The target, the bacterial co-chaperonin GroES: MTRKKLNLKPAAGYVLLEPMEAEEKTASGIYLPDSASEKPQQGKVLAVGPDEVTDSGTVRKSSTKAGDIVIYKKWGGNEVKLDGKEYLFAKFDDILAIVQ

The starting design, a 94-residue minibinder: STYRARNQIRYEEQPNGDFEVTRVRMLVRDENGVVLAIDVRLEELSPRDARRIIRLLRRLIRRLRRLPPSRDRREALRAAREVIRILRRWLRQQ

Folding the sequences together gives this model.
Amino acid sequence: MTRKKLNLKPAAGYVLLEPMEAEEKTASGIYLPDSASEKPQQGKVLAVGPDEVTDSGTVRKSSTKAGDIVIYKKWGGNEVKLDGKEYLFAKFDDILAIVQ
Amino acid sequence: STYRARNQIRYEEQPNGDFEVTRVRMLVRDENGVVLAIDVRLEELSPRDARRIIRLLRRLIRRLRRLPPSRDRREALRAAREVIRILRRWLRQQ
């Protein structure tokens, strides 16, 4: 048995993603970009959290399931690094598409 | 005028099992596009730059508080306050 599998269950309104694209280049800084170049990224859905009831009473649902490949907004959610591996807890609204 | 803000915080598990923030990203947009982007790695951050970011975000908060209440306004205030809280905590550890 190699390593035990992480069994993370996202909270309501979050999808756990494994990013599929490496992202390392920009130096730290404060900047005011003249034009935003914010490309969506691809990731694999590892788990889907429960539905979320918003402050207005709207129920937010996800049509994703574990195993899906999705396109998601780059800036959003929270990254978590565990055992050298990077994960993203993305909000349902940050999922743009499921790759078929 | 409306402002929309998005945070992305990186947490990294430490050997003792605690999680520490290691990167803070924040993006603010208005009707015309991006007006502010912050992307800092805490291991590269200086106290002087942290204080500068906090001052910038306090100015943003003052502008946001003058706008009519809305979901976007509430979310932008929360985003700005979250980054300030993280940086102030980091400063206390320096």

The binder's first strand pairs with the target strand around E79 and K81, and its third strand pairs with target G29 and Y31. The second strand faces target W75, and the first helix rests on target I30. All structures here are modeled, so every effect on binding is a prediction. Changes are always in the binder, and target residues are marked as such. Each mutant is built from, and compared with, the best design so far, the incumbent.

Q: What follows from R to L at position 6, R to Y at position 23 and D to F at position 39?

A: The mutant is predicted to bind worse, and the starting design stays. Its placement is too uncertain to show new contacts. In the incumbent, R6 hydrogen-bonds to the backbone of target W75, D39 hydrogen-bonds to target T26, and R23 only grazes that residue. Neither L nor F can make such side-chain bonds, which may explain the loss.

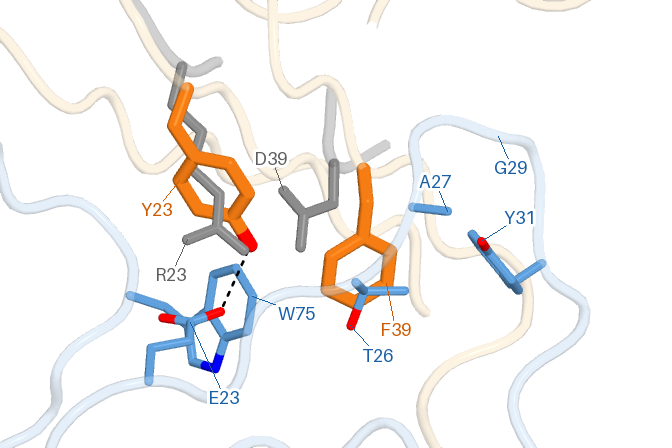
D to F at position 39 and R to Y at position 23 near target T26, G29 and Y31, with old side chains gray, new ones orange and target residues blue. Throughout, dashed lines are the polar contacts of just the one model drawn; the description keeps to bonds found in a majority of the models.

Q: How about Q to K at position 8, A to I at position 37 and D to E at position 39?

A: This mutant is predicted to bind far better and becomes the incumbent. On the first strand, K8 keeps the hydrogen bonds to the backbone of target K74 and G76 and now lies against target W75. On the third, I37 reaches target P33 and W75, while E39 trades a hydrogen bond to target T26 for packing against target T26 and S28. Both keep their backbone pairing. Longer side chains plausibly fill the interface more fully, though no single change can take the credit.

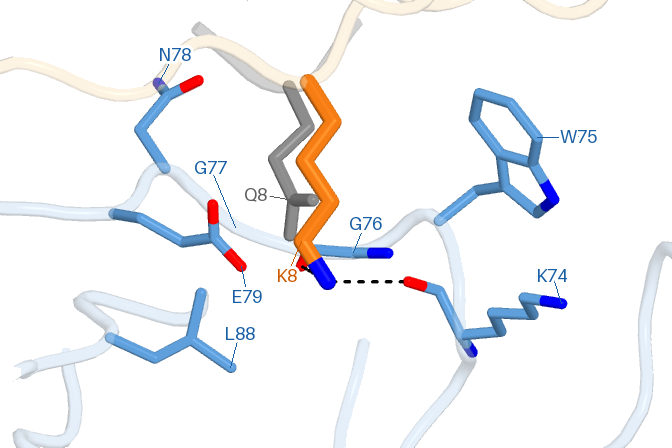
Q to K at position 8, beside target K74, W75, G76 and E79.

Q: What do R to S at position 25 and M to I at position 26 do?

A: The pair is predicted to bind far worse and is dropped. On the second strand, S25 still touches target W75 but cannot keep the salt bridge from R25 to target E79. Position 26 hardly meets the target either way. K8 picks up a bridge to target E79 but loses its hold on target W75 and G76, so the damage may spread across the sheet.

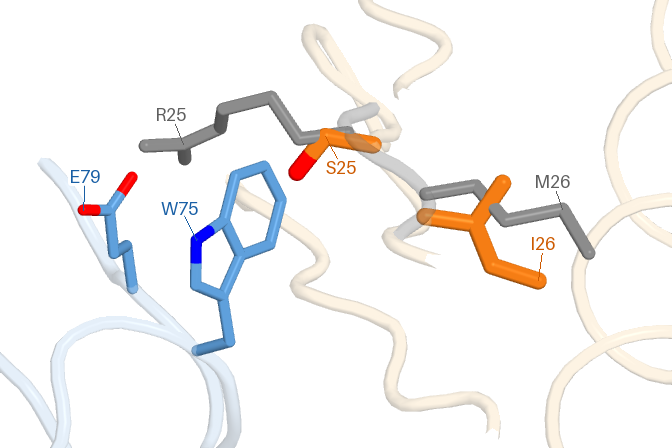
R to S at position 25 and M to I at position 26, near target W75 and E79.

Q: What comes of Y to H at position 11, R to S at position 29 and L to Q at position 56?

A: The result is predicted to bind worse, so the incumbent stands. H11 preserves the backbone pairing with target E79 and K81, but S29 gives up the salt bridge to target E38. In the helix, Q56 still meets target I30, although a polar amide is probably a poorer partner for it than leucine.

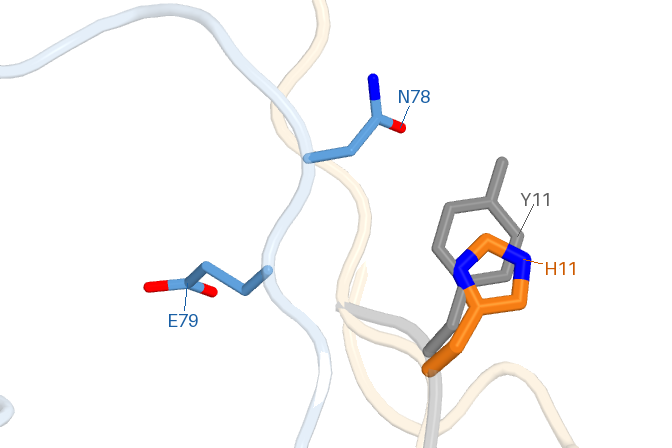
Y to H at position 11, beside target N78 and E79.

Q: And L to R at position 45 with R to Y at position 52?

A: This combination is predicted to bind far worse and is set aside. R45, in a loop, gains packing against target S28, while helix position 52 stays at the fringe of target I30. Elsewhere, R23 replaces R25 in bridging to target E79. These shifts do not readily explain so large a loss.

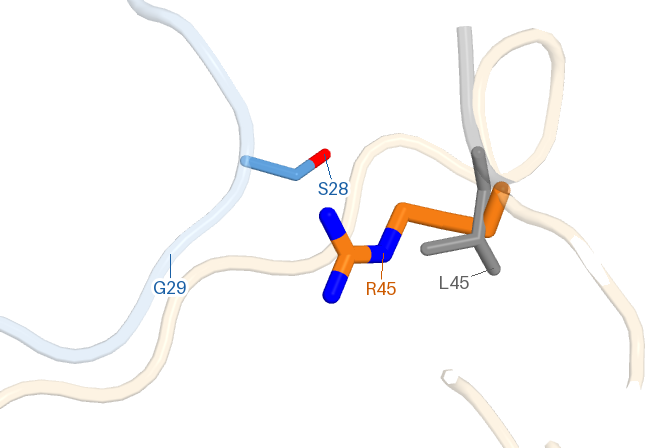
L to R at position 45, near target S28 and G29.

Q: What happens with Y to K at position 11, L to Q at position 36 and E to T at position 39?

A: The mutant is predicted to bind far worse and is not kept. No reliable binding arrangement emerges. Y11 and E39 sit in the two paired strands, and L36 lies near target I30. Shortening position 39 may sacrifice its packing against target T26, S28 and Y31, but any of the changes could be responsible.

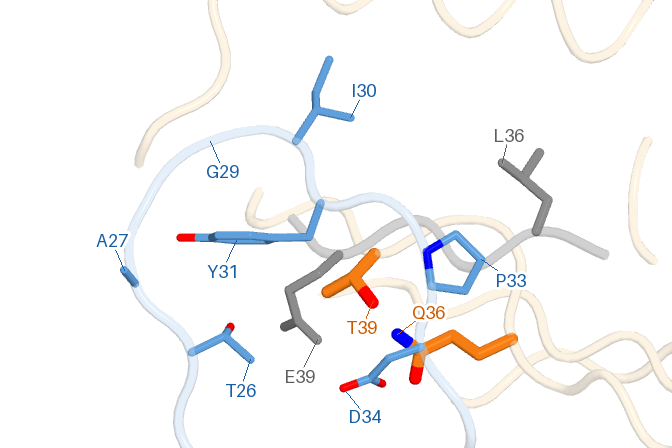
E to T at position 39 and L to Q at position 36, near target T26, I30, Y31 and P33.

Q: What is the effect of F to E at position 19, R to E at position 29 and V to I at position 35?

A: Together they give a design predicted to bind far worse, and the incumbent remains. The model cannot dock it with confidence. F19 had covered the hydrophobic target V80 and L82, an awkward place for a charge, and E29 would put an acid where R29 bridged to target E38. V35 had only brushed target L32 and P33.

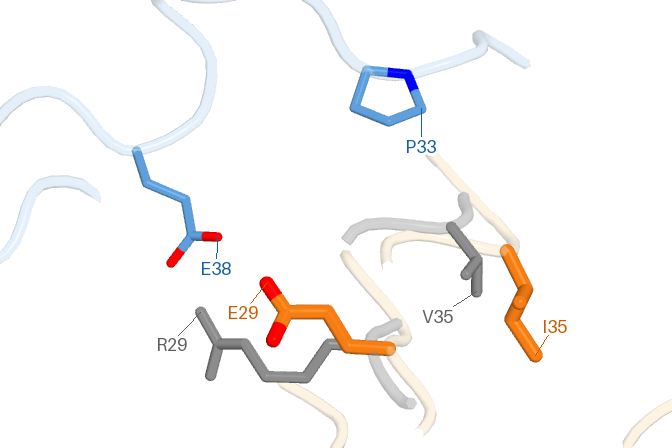
V to I at position 35 and R to E at position 29, overlaid on the earlier design's pose near target P33 and E38.

Q: How does the binder fare with E to R at position 13, L to Y at position 27 and L to A at position 56?

A: It is predicted to bind about as well as before, and the incumbent is retained. R13 keeps the backbone bond to target K81 and the packing on target L82, neither of which requires a particular charge. Y27 meets target W75 as L27 did, while the small A56 largely lets go of target I30. Small gains and losses may cancel.

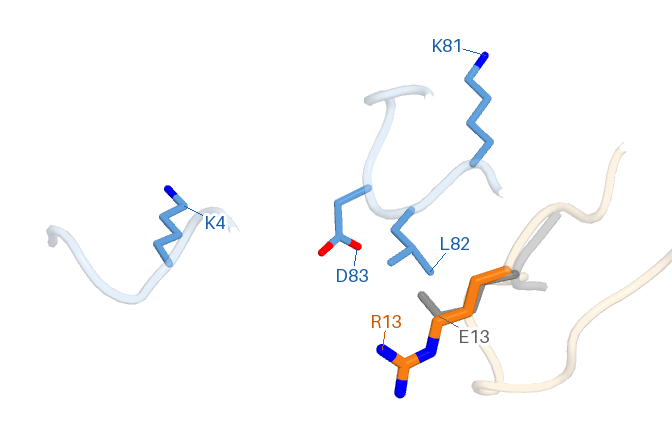
E to R at position 13, beside target K81, L82 and D83.

Q: What about R to K at position 6, L to Y at position 27 and R to Q at position 41?

A: This mutant is predicted to bind better and takes over as incumbent. K6 keeps a salt bridge to target D94 and no longer crowds the positive target K73, though it loses contact with target W75. Y27 now spans both target K74 and W75. Binder Q41 gives up the bridge to target E23 but still bonds to target T26 and S28. Less repulsion and broader aromatic packing could both help.

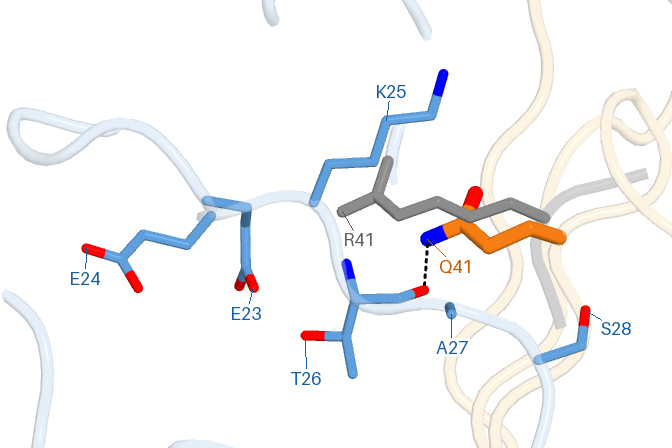
R to Q at position 41, along target E23 to S28.

Q: What results from Y to W at position 11 and Q to R at position 41?

A: The mutant is predicted to bind far worse and is discarded. W11 keeps the backbone pairing with target E79 and K81. R41 regains the bridge to target E23 but sits near the positive target K25. Meanwhile K8 loses a hydrogen bond to target Q41, and Y27 leaves target K74. The bulkier ring may shift the sheet, though this pair cannot separate the causes.

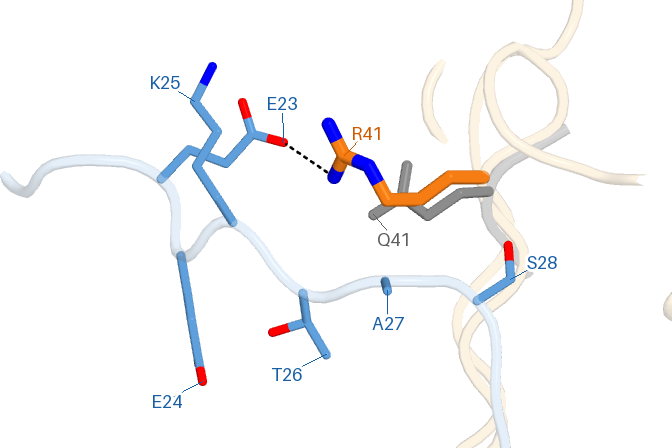
Q to R at position 41, beside target E23, K25 and S28.

Q: What if Y to W at position 11 and Q to R at position 41 come with L to R at position 36?

A: This version too is predicted to bind far worse, leaving the incumbent in place. W11 adds a hydrogen bond to target N78, and R36 touches target L32 as well as I30, bringing a charge to hydrophobic partners. R41 keeps only its backbone bond to target S28, and K8 loses target W75 and Q41.

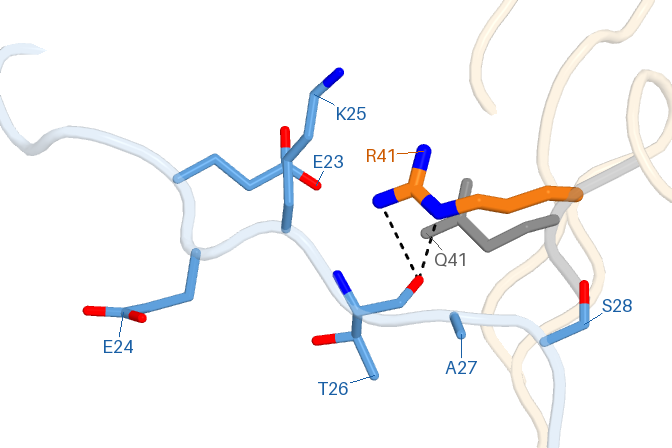
Q to R at position 41, with target E23, T26 and S28 nearby.

Q: How do Y to W at position 11, V to N at position 35 and L to R at position 36 turn out?

A: They yield a mutant predicted to bind far worse, which is not carried forward. N35 gains contact with target P33 and a hydrogen bond to target E38, while R36 moves from target I30 to L32. W11 again bonds to target N78 as I9 loses its own bond there, so the new bond may be merely an exchange.

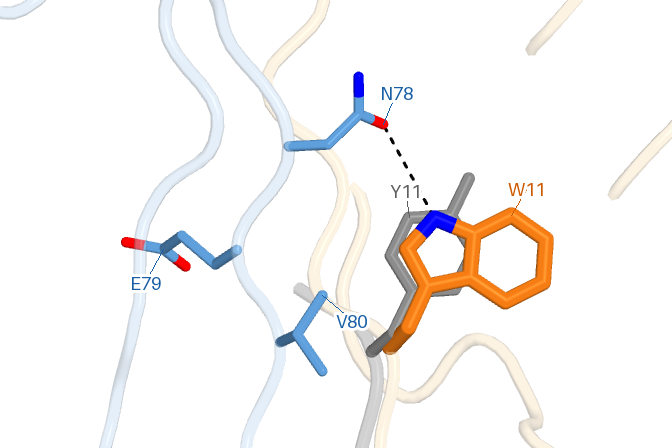
Y to W at position 11, beside target N78, E79 and V80.

Q: Where do Y to W at position 11, Y to L at position 27 and L to R at position 36 lead?

A: Again the design is predicted to bind far worse, and the incumbent holds. L27 keeps target W75 but loses target K74, R36 touches target I30 and L32, and W11 bonds to target N78. Every W11 mutant so far also loses the bond from K8 to target Q41, which casts suspicion on tryptophan, although it never appears alone.

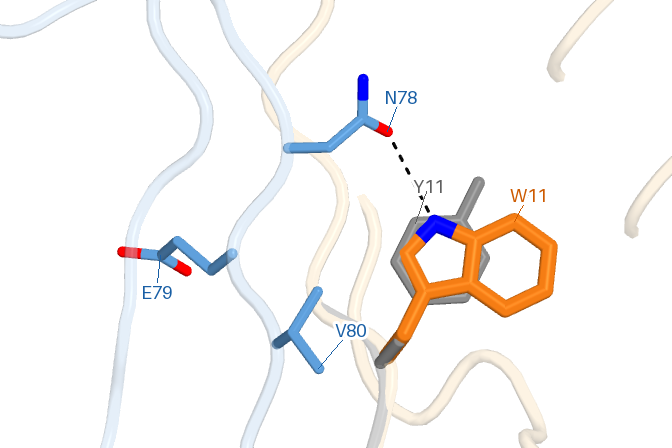
Y to W at position 11, facing target N78 to V80.

Q: What is the outcome of Y to E at position 11, R to K at position 23 and E to R at position 44?

A: The mutant is predicted to bind far worse and is rejected. Its position on the target is unresolved. In the incumbent, R23 bridges to target E79, and E44, in a loop, to target K25. Reversing the charge at position 44 could turn attraction into repulsion, and E11 brings an acid to a strand already paired at target E79.

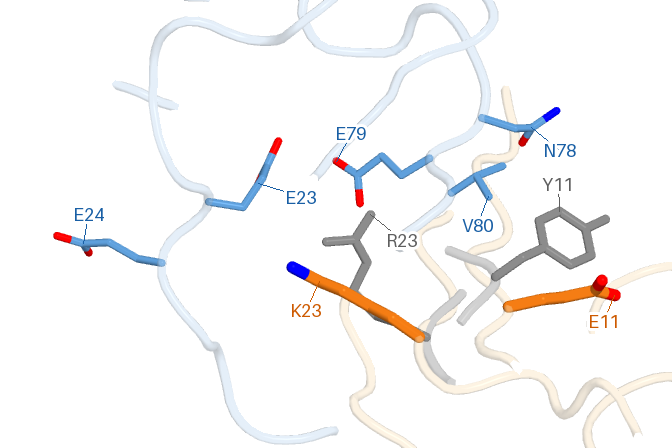
Y to E at position 11 and R to K at position 23, overlaid on the earlier design's pose near target E23, N78 and E79.

Q: What do F to M at position 19 and Q to R at position 41 bring?

A: The mutant is predicted to bind better and is the new incumbent. M19 stays hydrophobic but touches target V80 and L82 more lightly. R41 bridges to target E23, bonds to the backbone of target E24 and packs along target K25 and T26. That fuller grip may drive the gain, though M19 could contribute. Arginine at position 41 is therefore unlikely to explain the earlier losses by itself.

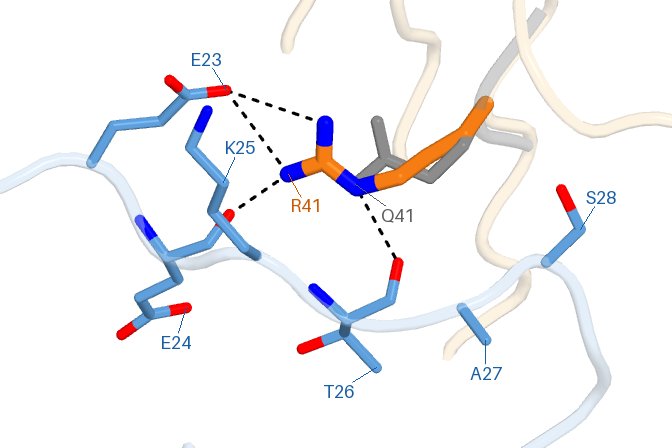
Q to R at position 41, against target E23, E24, K25 and T26.

Q: What happens after Y to I at position 27 and L to N at position 45?

A: This design is predicted to bind far worse, so neither change stays. I27 keeps target W75 but loses target K74, and N45 loses a faint contact with target S28. K8 also releases target Q41. The shorter, branched side chain probably covers this surface less well than tyrosine.

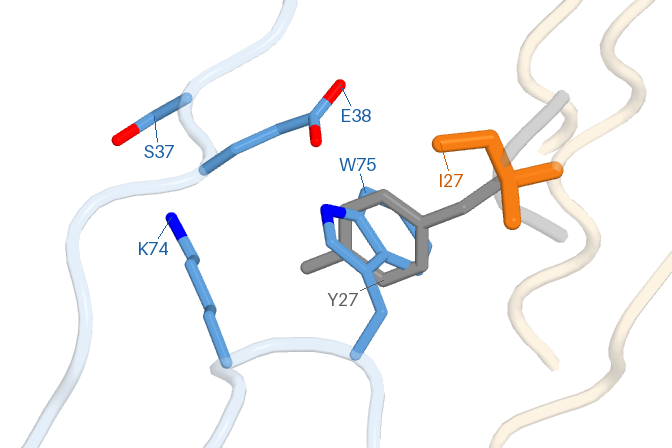
Y to I at position 27, near target K74 and W75.

Q: How about K to Q at position 8 and I to A at position 37?

A: Restoring these starting residues gives a mutant predicted to bind far worse, and the incumbent survives. No dependable pose is found. K8 had touched target Q41, K74, W75, G76 and E79, and I37 had paired with target Y31. E39 is still present, so at least one of K8 and I37 appears important in its own right.

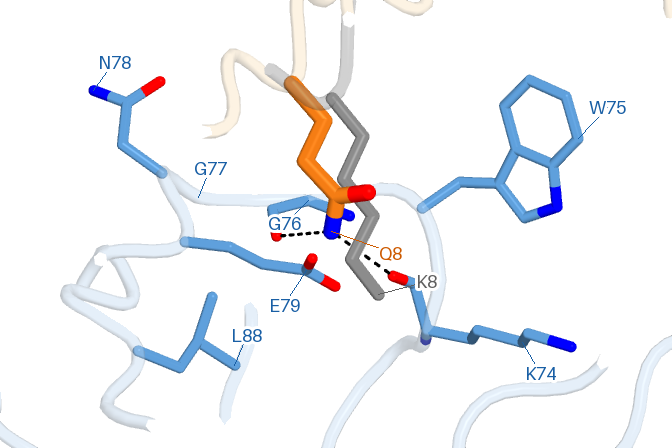
K to Q at position 8, beside target K74, W75, G76 and E79.

Q: What follows from Y to V at position 27 and V to L at position 34?

A: The pair is predicted to bind far worse and is not adopted. The model finds no settled placement. Y27 had covered target K74 and W75, and V34, on the third strand, had nestled among target P33, E38 and W75. Valine may be too small for the first site, or leucine too long for the second.

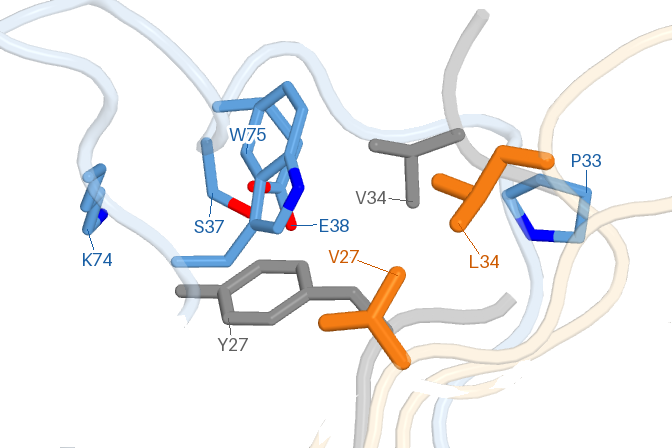
V to L at position 34 and Y to V at position 27, near target P33, E38, K74 and W75.

The best design overall carries K6, K8, M19, Y27, I37 and E39, with position 41 back at its original R. It has a confidently modeled interface and is predicted to bind far better than the starting design.

Its sequence: STYRAKNKIRYEEQPNGDMEVTRVRMYVRDENGVVLIIEVRLEELSPRDARRIIRLLRRLIRRLRRLPPSRDRREALRAAREVIRILRRWLRQQ

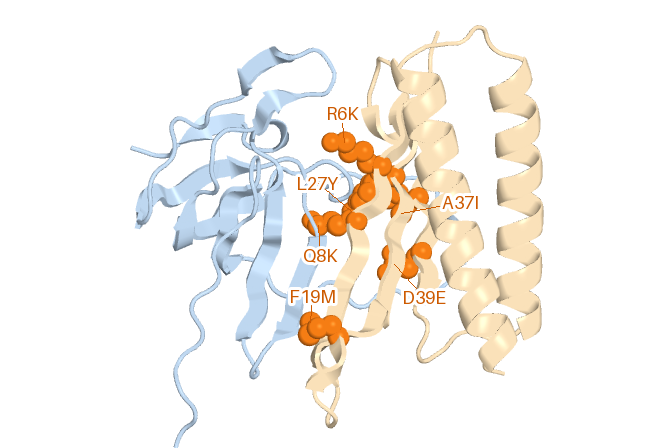
The whole final complex, with the target pale blue, the binder pale orange and the side chains that differ from the start as orange spheres.

For this target, the predictions favor two paired strands: binder positions 9, 11 and 13 along target E79 to K81, and positions 37, 39 and 41 along target S28 to Y31. Around target W75, they favor lysine at 8, tyrosine at 27 and valine at 34. Isoleucine at 37 and glutamate at 39 suit the third strand, and positive side chains at 6, 10, 23, 25 and 41 meet target D94, E86, E79, E24 and E23. Position 19 near target V80 and L82, and positions 36 and 56 near target I30, appear best kept hydrophobic.

The predictions disfavor replacing Y11, shrinking Y27, putting charges at 19 or 36, and reversing the charge at 29 or 44. Because the changes always came in groups, each preference for a single position remains an inference.